Side-chain preferences of a nanobody against the thioesterase YigI

The site on YigI, a medium/long-chain acyl-CoA thioesterase from Aquisalimonas sp. 2447, poses a problem of mixed charge. Its strands present arginines interspersed with acidic residues, so a binder side chain that suits one neighbor may repel the next. All structures and binding outcomes here are computed, and none has been measured.

Target sequence: MALVEEPPFMRNLGTRFVDARPGYCETVLTVTDAHLQQDGYVHAGVQGALADHTSGCAAFTLVAADDIILTAEYKVNLLRPGVGERLRCRATVLRAGRTLMVTEADVLAERDGEERLVARVTATMAVTTAR

Starting nanobody sequence: QVQLVESGGGLVQVGGSLRLSCVVSGSISRISLMGWYRQAPGKRREMVADINIFGSTDYAGSVKGRFTISRDNAKKTSYLQMNNVKPEDTGVYYCRLGSFGSYWGQGTQVTVSS

Here is the predicted structure of the unmutated complex.
Amino acid sequence: MALVEEPPFMRNLGTRFVDARPGYCETVLTVTDAHLQQDGYVHAGVQGALADHTSGCAAFTLVAADDIILTAEYKVNLLRPGVGERLRCRATVLRAGRTLMVTEADVLAERDGEERLVARVTATMAVTTAR
Amino acid sequence: QVQLVESGGGLVQVGGSLRLSCVVSGSISRISLMGWYRQAPGKRREMVADINIFGSTDYAGSVKGRFTISRDNAKKTSYLQMNNVKPEDTGVYYCRLGSFGSYWGQGTQVTVSS
Repeated sequence: MALVEEPPFMRNLGTRFVDARPGYCETVLTVTDAHLQQDGYVHAGVQGALADHTSGCAAFTLVAADDIILTAEYKVNLLRPGVGERLRCRATVLRAGRTLMVTEADVLAERDGEERLVARVTATMAVTTAR
Repeated sequence: QVQLVESGGGLVQVGGSLRLSCVVSGSISRISLMGWYRQAPGKRREMVADINIFGSTDYAGSVKGRFTISRDNAKKTSYLQMNNVKPEDTGVYYCRLGSFGSYWGQGTQVTVSS
């Protein structure tokens, strides 16, 4: 299984790879002021980007070498205020079809070594063959 | 069963150096993110440093430039080199694995004396 470094956007956002297995990916992101919305919570867009990337990574573990994964849609349910020093994202593939894959990702805020669920994201990934 | 064992803690003079080690043992196929946290008496536990499988590191601002994390994948070990230690570095240092939730070691005491 190939381990791939973060793409430029995710690297610039501060995302770092943690682990991957077939149908699973885990990432972390260190929270900085640049990630915050006007009330000091982690911006919903940051949480969405992290979950989208991590979900795509999880889906990528199950496809052929010449396939690519593109996000078709995702829905972010923001469950608690994003308060913490770091975000951790764990994504799993719920269903792997031939052309579509469904994923679920948990976004957790880490503070003082404790984790709290702050968002849950369901995504549909499209599988296509690179030419 | 996965077990994390810290070692290398102890008493160190202000401005001195200390090296902590964390050895991972048990049934685990790959060690991904390895990290160090610390907790001083009466304070919250805080992240100190971590290092992923690619060698990418992150540090708490209070230790950046003074502490260095490294790993030896063959030995399933992470190291925390603590240089130019300060009284505020006193506390219990915990090793953590970031895979499959959180695995924590028992901790090793570091005491910085003047």

Numbering runs sequentially along each chain, without an antibody scheme, and all substitutions are in the binder. The starting design, which is the initial lead, pairs its Arg30 with target Asp19, its Asp50 with target Arg16 and Arg86, and its Arg96 with target Glu110 and Glu115.

With phenylalanine 54 to tryptophan and glycine 101 to arginine, computed binding falls sharply. No reliable complex emerges. In the current lead, CDR2 Phe54 rests against target Leu3, Glu5 and Phe17, while CDR3 Gly101 grazes target Arg90, which might repel an incoming arginine.

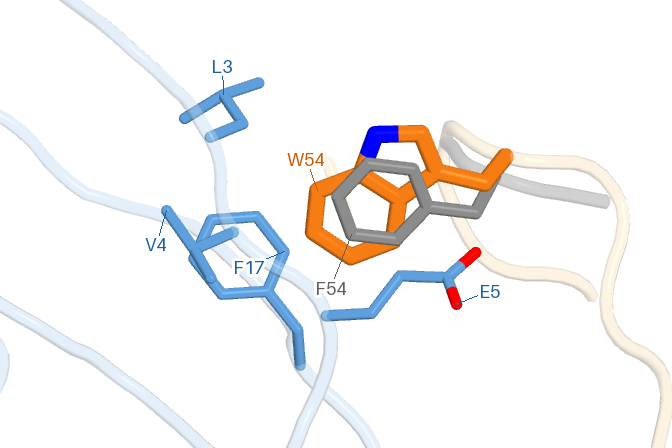
Phenylalanine 54 to tryptophan, overlaid on the lead's pose near target Leu3, Glu5 and Phe17, with the old side chain gray, the new one orange and target residues blue. Only one of the repeated predictions is pictured each time, with dashes for its possible hydrogen bonds; the text follows the consensus of the predictions, so the two can differ.

Arginine 30 to phenylalanine, asparagine 52 to valine and glycine 101 to glutamate are together predicted to be very damaging. The binding mode becomes uncertain. Phenylalanine cannot form the salt bridge to target Asp19, and valine lacks the amide with which binder Asn52 hydrogen-bonds to the target's Phe17 backbone.

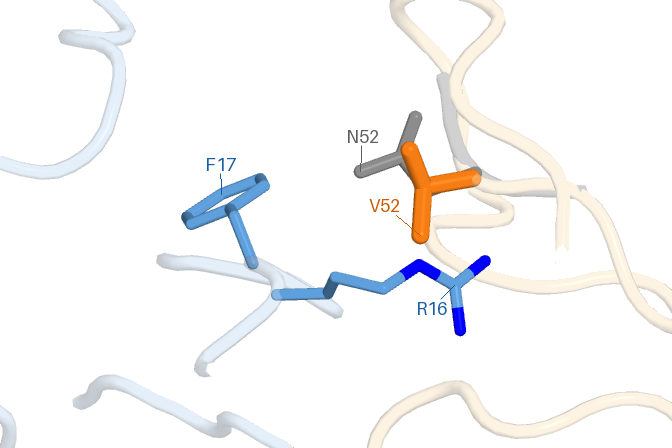
Asparagine 52 to valine, overlaid on the lead's pose near target Arg16 and Phe17.

The calculation favors aspartate 58 to glutamate, glycine 98 to serine and phenylalanine 100 to glycine, and this variant becomes the current lead. The longer acid at CDR2 position 58 keeps its hydrogen bond to target Thr30 and adds salt bridges to Arg16 and Arg86. Binder Ser98 hydrogen-bonds to target Arg88, as the glycine backbone did, while position 100 gives up packing against target Arg21. Better charge pairing is a plausible, unisolated cause.

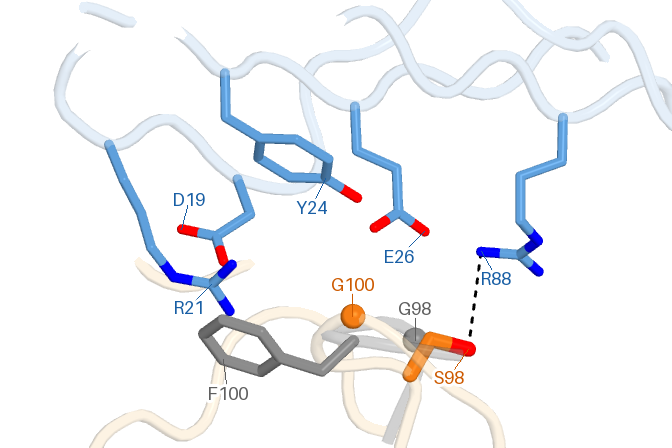
Phenylalanine 100 to glycine and glycine 98 to serine, with target Arg21, Tyr24, Glu26 and Arg88.

Arginine 30 to glycine, phenylalanine 54 to tryptophan and glutamate 58 to valine are predicted to be tolerated, with little net change, and the lead is kept. Binder positions 30 and 58 lose their salt bridges, while Trp54 still lies against target Phe17. New hydrogen bonds from binder Ser32 to target Asp19 and binder Asn52 to target Glu5 may compensate.

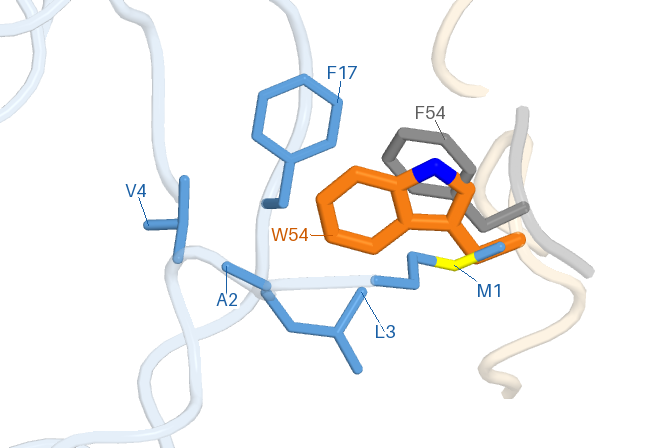
Phenylalanine 54 to tryptophan, with target Met1, Leu3 and Phe17.

Serine 32 to glycine with threonine 57 to valine raises computed binding greatly, and both are carried forward. Neither new residue makes much contact. However, binder Leu33 gains a backbone-to-backbone hydrogen bond with target Val18, and binder Ser56 regains a hydrogen bond to target Arg16. Removing the serine side chain may let CDR1 settle against the strand, although Val57 could also contribute.

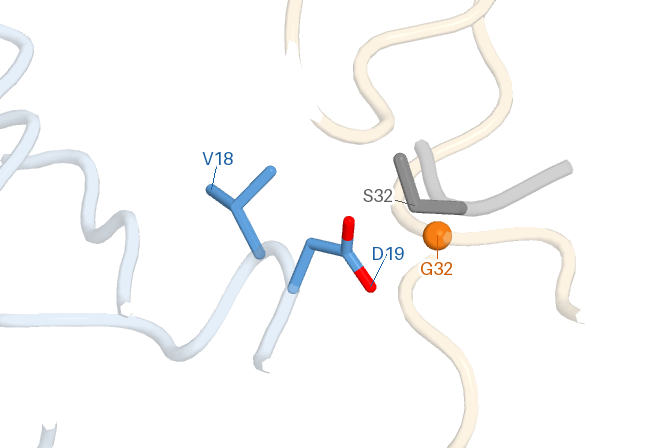
Serine 32 to glycine, beside target Val18 and Asp19.

A variant combining aspartate 50 to glutamate, glutamate 58 to glutamine and arginine 96 to lysine is expected to be a much weaker binder. It has no dependable pose. All these positions form salt bridges in the lead, so even conservative changes in reach or charge may disrupt the network.

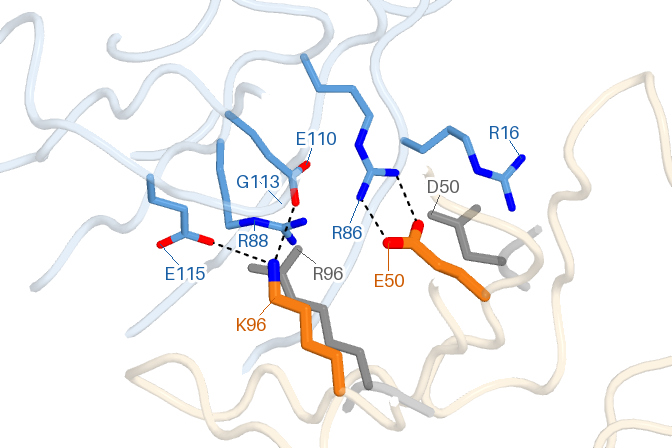
Arginine 96 to lysine and aspartate 50 to glutamate, with target Arg16, Arg86, Glu110 and Glu115.

Aspartate 50 to leucine with serine 99 to glutamate is strongly disfavored. The complex is not placed with confidence. Leucine cannot neutralize target Arg16 and Arg86, and glutamate puts negative charge where binder Ser99 hydrogen-bonds to target Asp19 and Arg21.

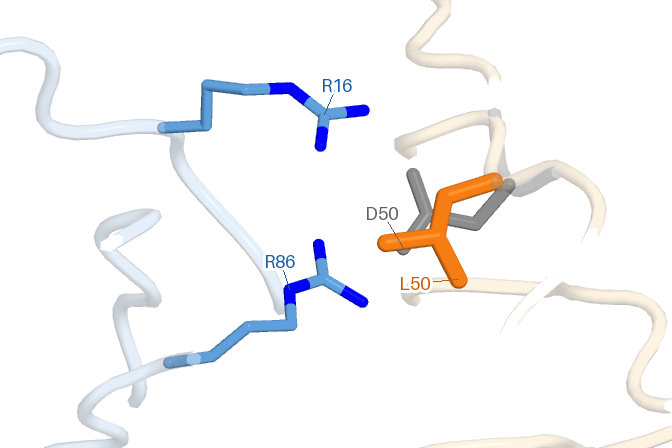
Aspartate 50 to leucine, overlaid on the lead's pose near target Arg16 and Arg86.

Computed binding drops steeply with asparagine 52 to isoleucine, valine 57 to isoleucine, serine 99 to glycine and serine 102 to phenylalanine. No clear pose survives. The hydrogen-bonding side chains at binder positions 52 and 99 are removed, a likelier cause than changes at the marginal contacts 57 and 102.

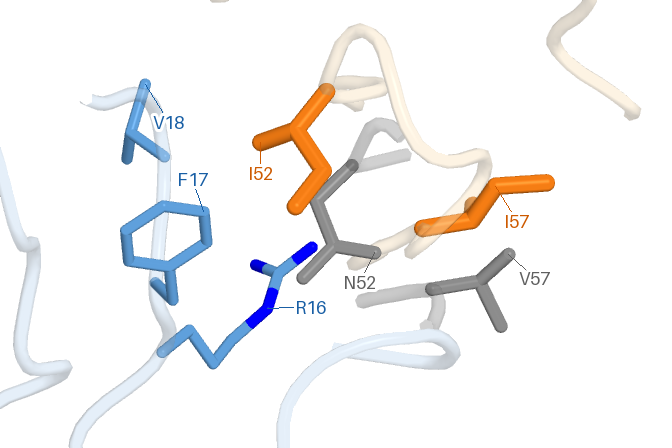
Asparagine 52 to isoleucine and valine 57 to isoleucine, with target Arg16, Phe17 and Val18.

Serine 99 to tryptophan and glycine 101 to glutamate give a much weaker predicted binder. Binder Trp99 packs against target Arg21 but forfeits the serine's hydrogen bonds, and binder Gly100 loses its backbone bond to target Asp19. Binder Glu101 only brushes target Arg90. New hydrogen bonds from binder Ser98 and Ser102 apparently fail to compensate.

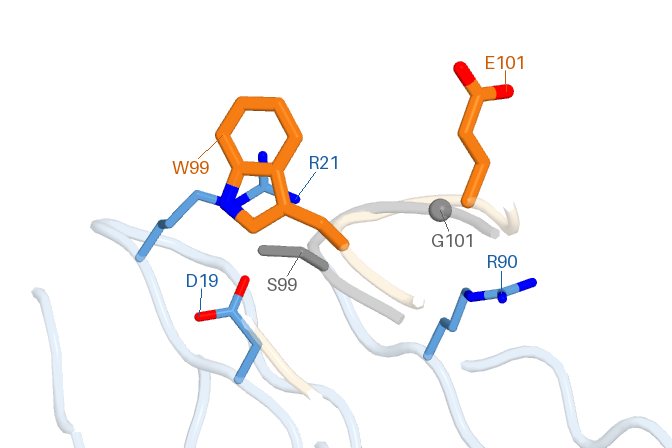
Serine 99 to tryptophan and glycine 101 to glutamate, with target Asp19, Arg21 and Arg90.

Glycine 32 to leucine, serine 56 to arginine and glycine 101 to leucine are predicted to be highly damaging. The docking is unresolved. Leucines may crowd the spaces the glycines occupy, and arginine brings like charge to target Arg16, the serine's hydrogen-bond partner.

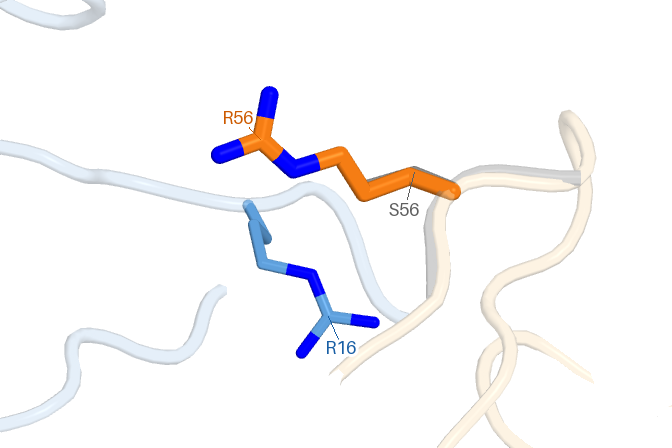
Serine 56 to arginine, overlaid on the lead's pose near target Arg16.

The calculation strongly disfavors aspartate 50 to glutamine, phenylalanine 54 to leucine and arginine 96 to aspartate. No trustworthy arrangement is found. The variant removes an acid from target Arg16 and Arg86, withdraws an aromatic ring from target Phe17, and turns an acid toward target Glu110 and Glu115.

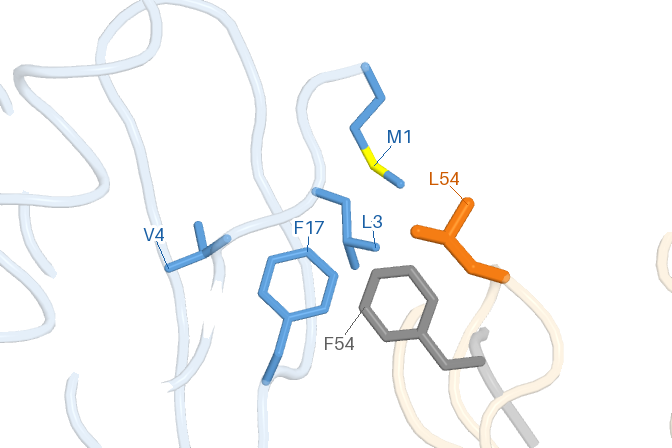
Phenylalanine 54 to leucine, with target Leu3, Val4 and Phe17.

With isoleucine 53 to threonine and glycine 101 to glutamate, computed binding goes down. The smaller, polar threonine loses most of the packing against target Phe17, and the glutamate finds no salt bridge. The backbone bond between binder Leu33 and target Val18 also disappears, suggesting looser seating.

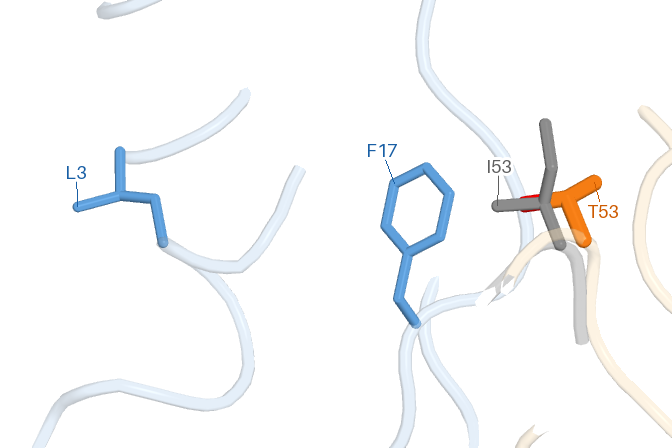
Isoleucine 53 to threonine, with target Leu3 and Phe17.

Serine 99 to aspartate with glycine 100 to proline is expected to weaken binding greatly. Binder Asp99 sits near the like charges of target Asp19 and Glu26. Proline, which has no backbone NH, loses the glycine's hydrogen bond to Asp19, and the Leu33 bond to target Val18 goes as well.

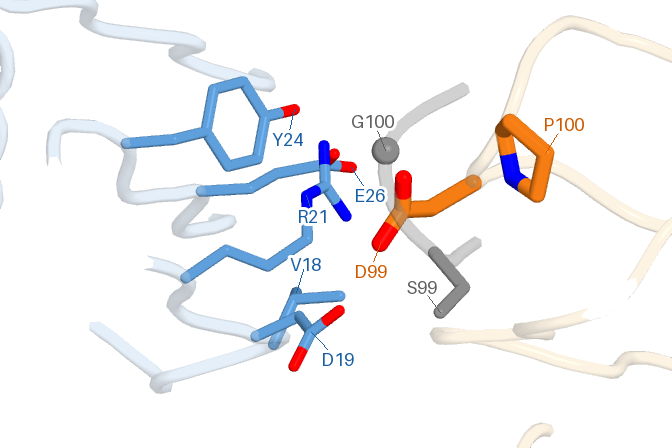
Serine 99 to aspartate and glycine 100 to proline, with target Asp19, Arg21 and Glu26.

Isoleucine 28 to valine, phenylalanine 54 to tryptophan and glutamate 58 to arginine send computed binding far down. The pose is indeterminate. Since binder position 28 is peripheral and Trp54 is tolerated in an earlier variant, charge reversal beside target Arg16 and Arg86 is the likeliest cause.

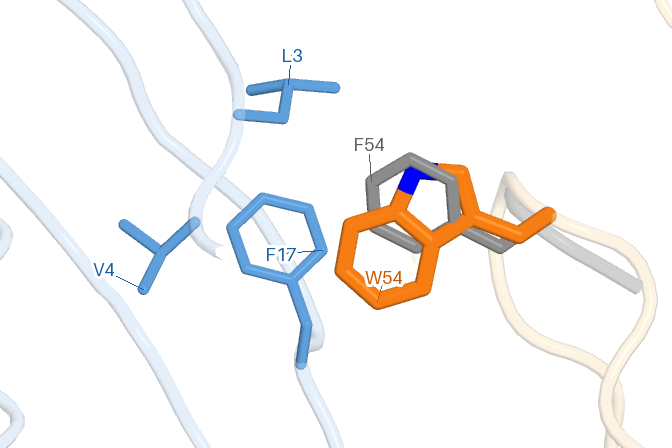
Phenylalanine 54 to tryptophan, overlaid on the lead's pose near target Leu3, Val4 and Phe17.

Serine 56 to lysine, serine 98 to isoleucine and glycine 100 to glutamine are heavily disfavored. Binder Lys56 loses the hydrogen bonds to target Arg16, Ile98 trades its bond to target Arg88 for packing, and Glu58 loses its salt bridge to target Arg86. These losses seem to outweigh the bonds binder Gln100 gains to target Arg21 and Glu26.

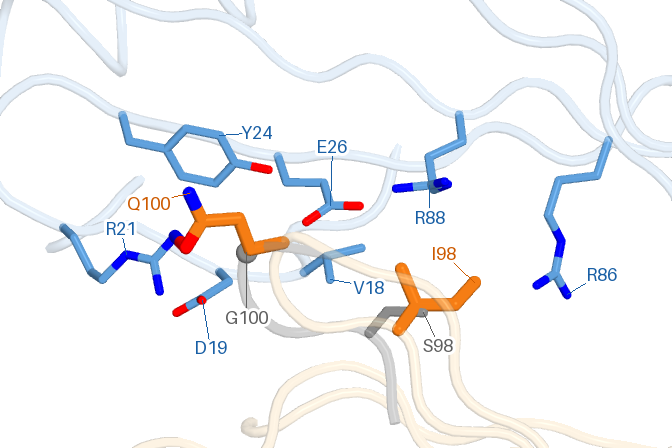
Glycine 100 to glutamine and serine 98 to isoleucine, with target Val18, Arg21, Glu26 and Arg88.

Isoleucine 53 to threonine, arginine 96 to tyrosine, serine 99 to tryptophan and glycine 101 to glutamate are jointly predicted to be advantageous, and the variant becomes the current lead. Binder Tyr96 gives up the arginine's salt bridges but escapes like-charge contact with target Arg88 and Arg90, hydrogen-bonding instead to Arg88 and Glu115. Binder Trp99 now spreads across target Asp19, Ala20, Arg21, Tyr24 and Glu26. Binder Thr53 hydrogen-bonds to target Asp19, and the Glu101 backbone to target Arg90. All but Tyr96 appear in earlier disfavored variants, so the tyrosine may enable the others, but no variant isolates it.

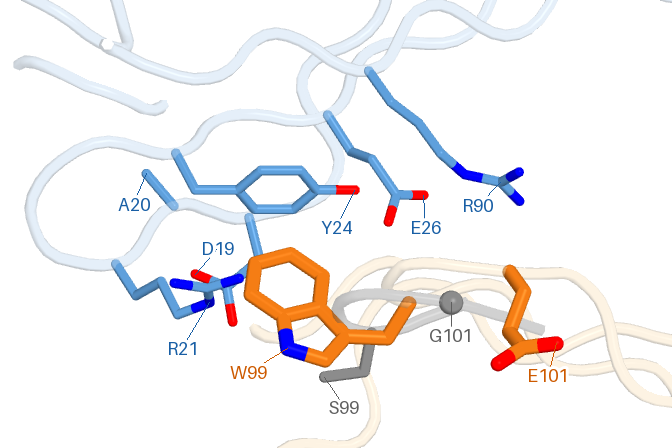
Serine 99 to tryptophan and glycine 101 to glutamate, with target Asp19, Arg21, Tyr24, Glu26 and Arg90.

Aspartate 50 to glutamine, valine 57 to glutamine and tryptophan 99 to proline yield a far weaker expected binder. No convincing complex forms. Glutamine cannot make the salt bridges of binder Asp50, and proline cannot cover the tryptophan's broad patch.

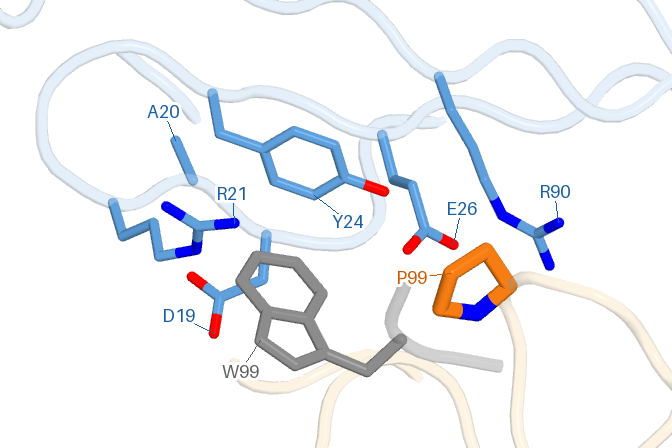
Tryptophan 99 to proline, overlaid on the lead's pose near target Arg21, Tyr24 and Glu26.

The best design therefore carries Gly32, Thr53, Val57, Glu58, Tyr96, Ser98, Trp99, Gly100 and Glu101. It has a confidently modelled interface and is predicted to bind far better than the start.

Final nanobody sequence: QVQLVESGGGLVQVGGSLRLSCVVSGSISRIGLMGWYRQAPGKRREMVADINTFGSVEYAGSVKGRFTISRDNAKKTSYLQMNNVKPEDTGVYYCYLSWGESYWGQGTQVTVSS

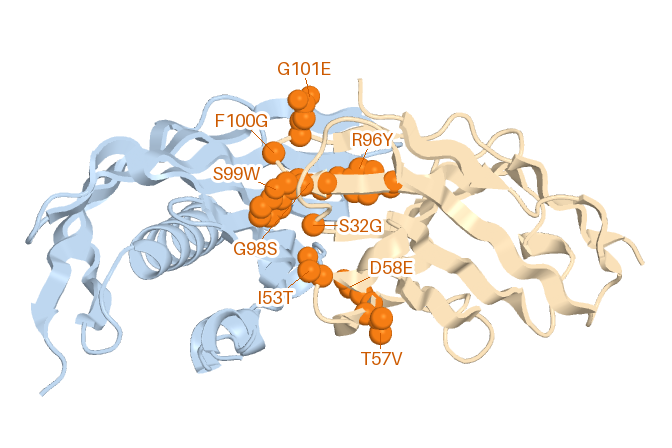
The final complex, with the target pale blue, the binder pale orange and side chains that differ from the start as orange spheres.

The predictions favor acids facing target Arg16 and Arg86, especially binder Asp50, which is replaced only in strongly disfavored variants; Glu58 appears more dispensable. Along the target's strand from Arg16 to Asp19, they favor a small hydrogen-bonding residue at binder position 56, an amide at 52, an aromatic ring at 54 and glycine at 32. In CDR3 they favor a neutral, hydrogen-bonding tyrosine at 96 between target Arg88 and Glu115, with serine at 98 and glycine at 100. Trp99, Thr53 and Glu101 are favored only together and alongside that tyrosine. The calculations argue against positive charge at binder positions 56 and 58, acids at 99, aliphatic replacements for Asn52 and proline at 99 or 100. Because every variant combines substitutions, each single-position preference remains an inference.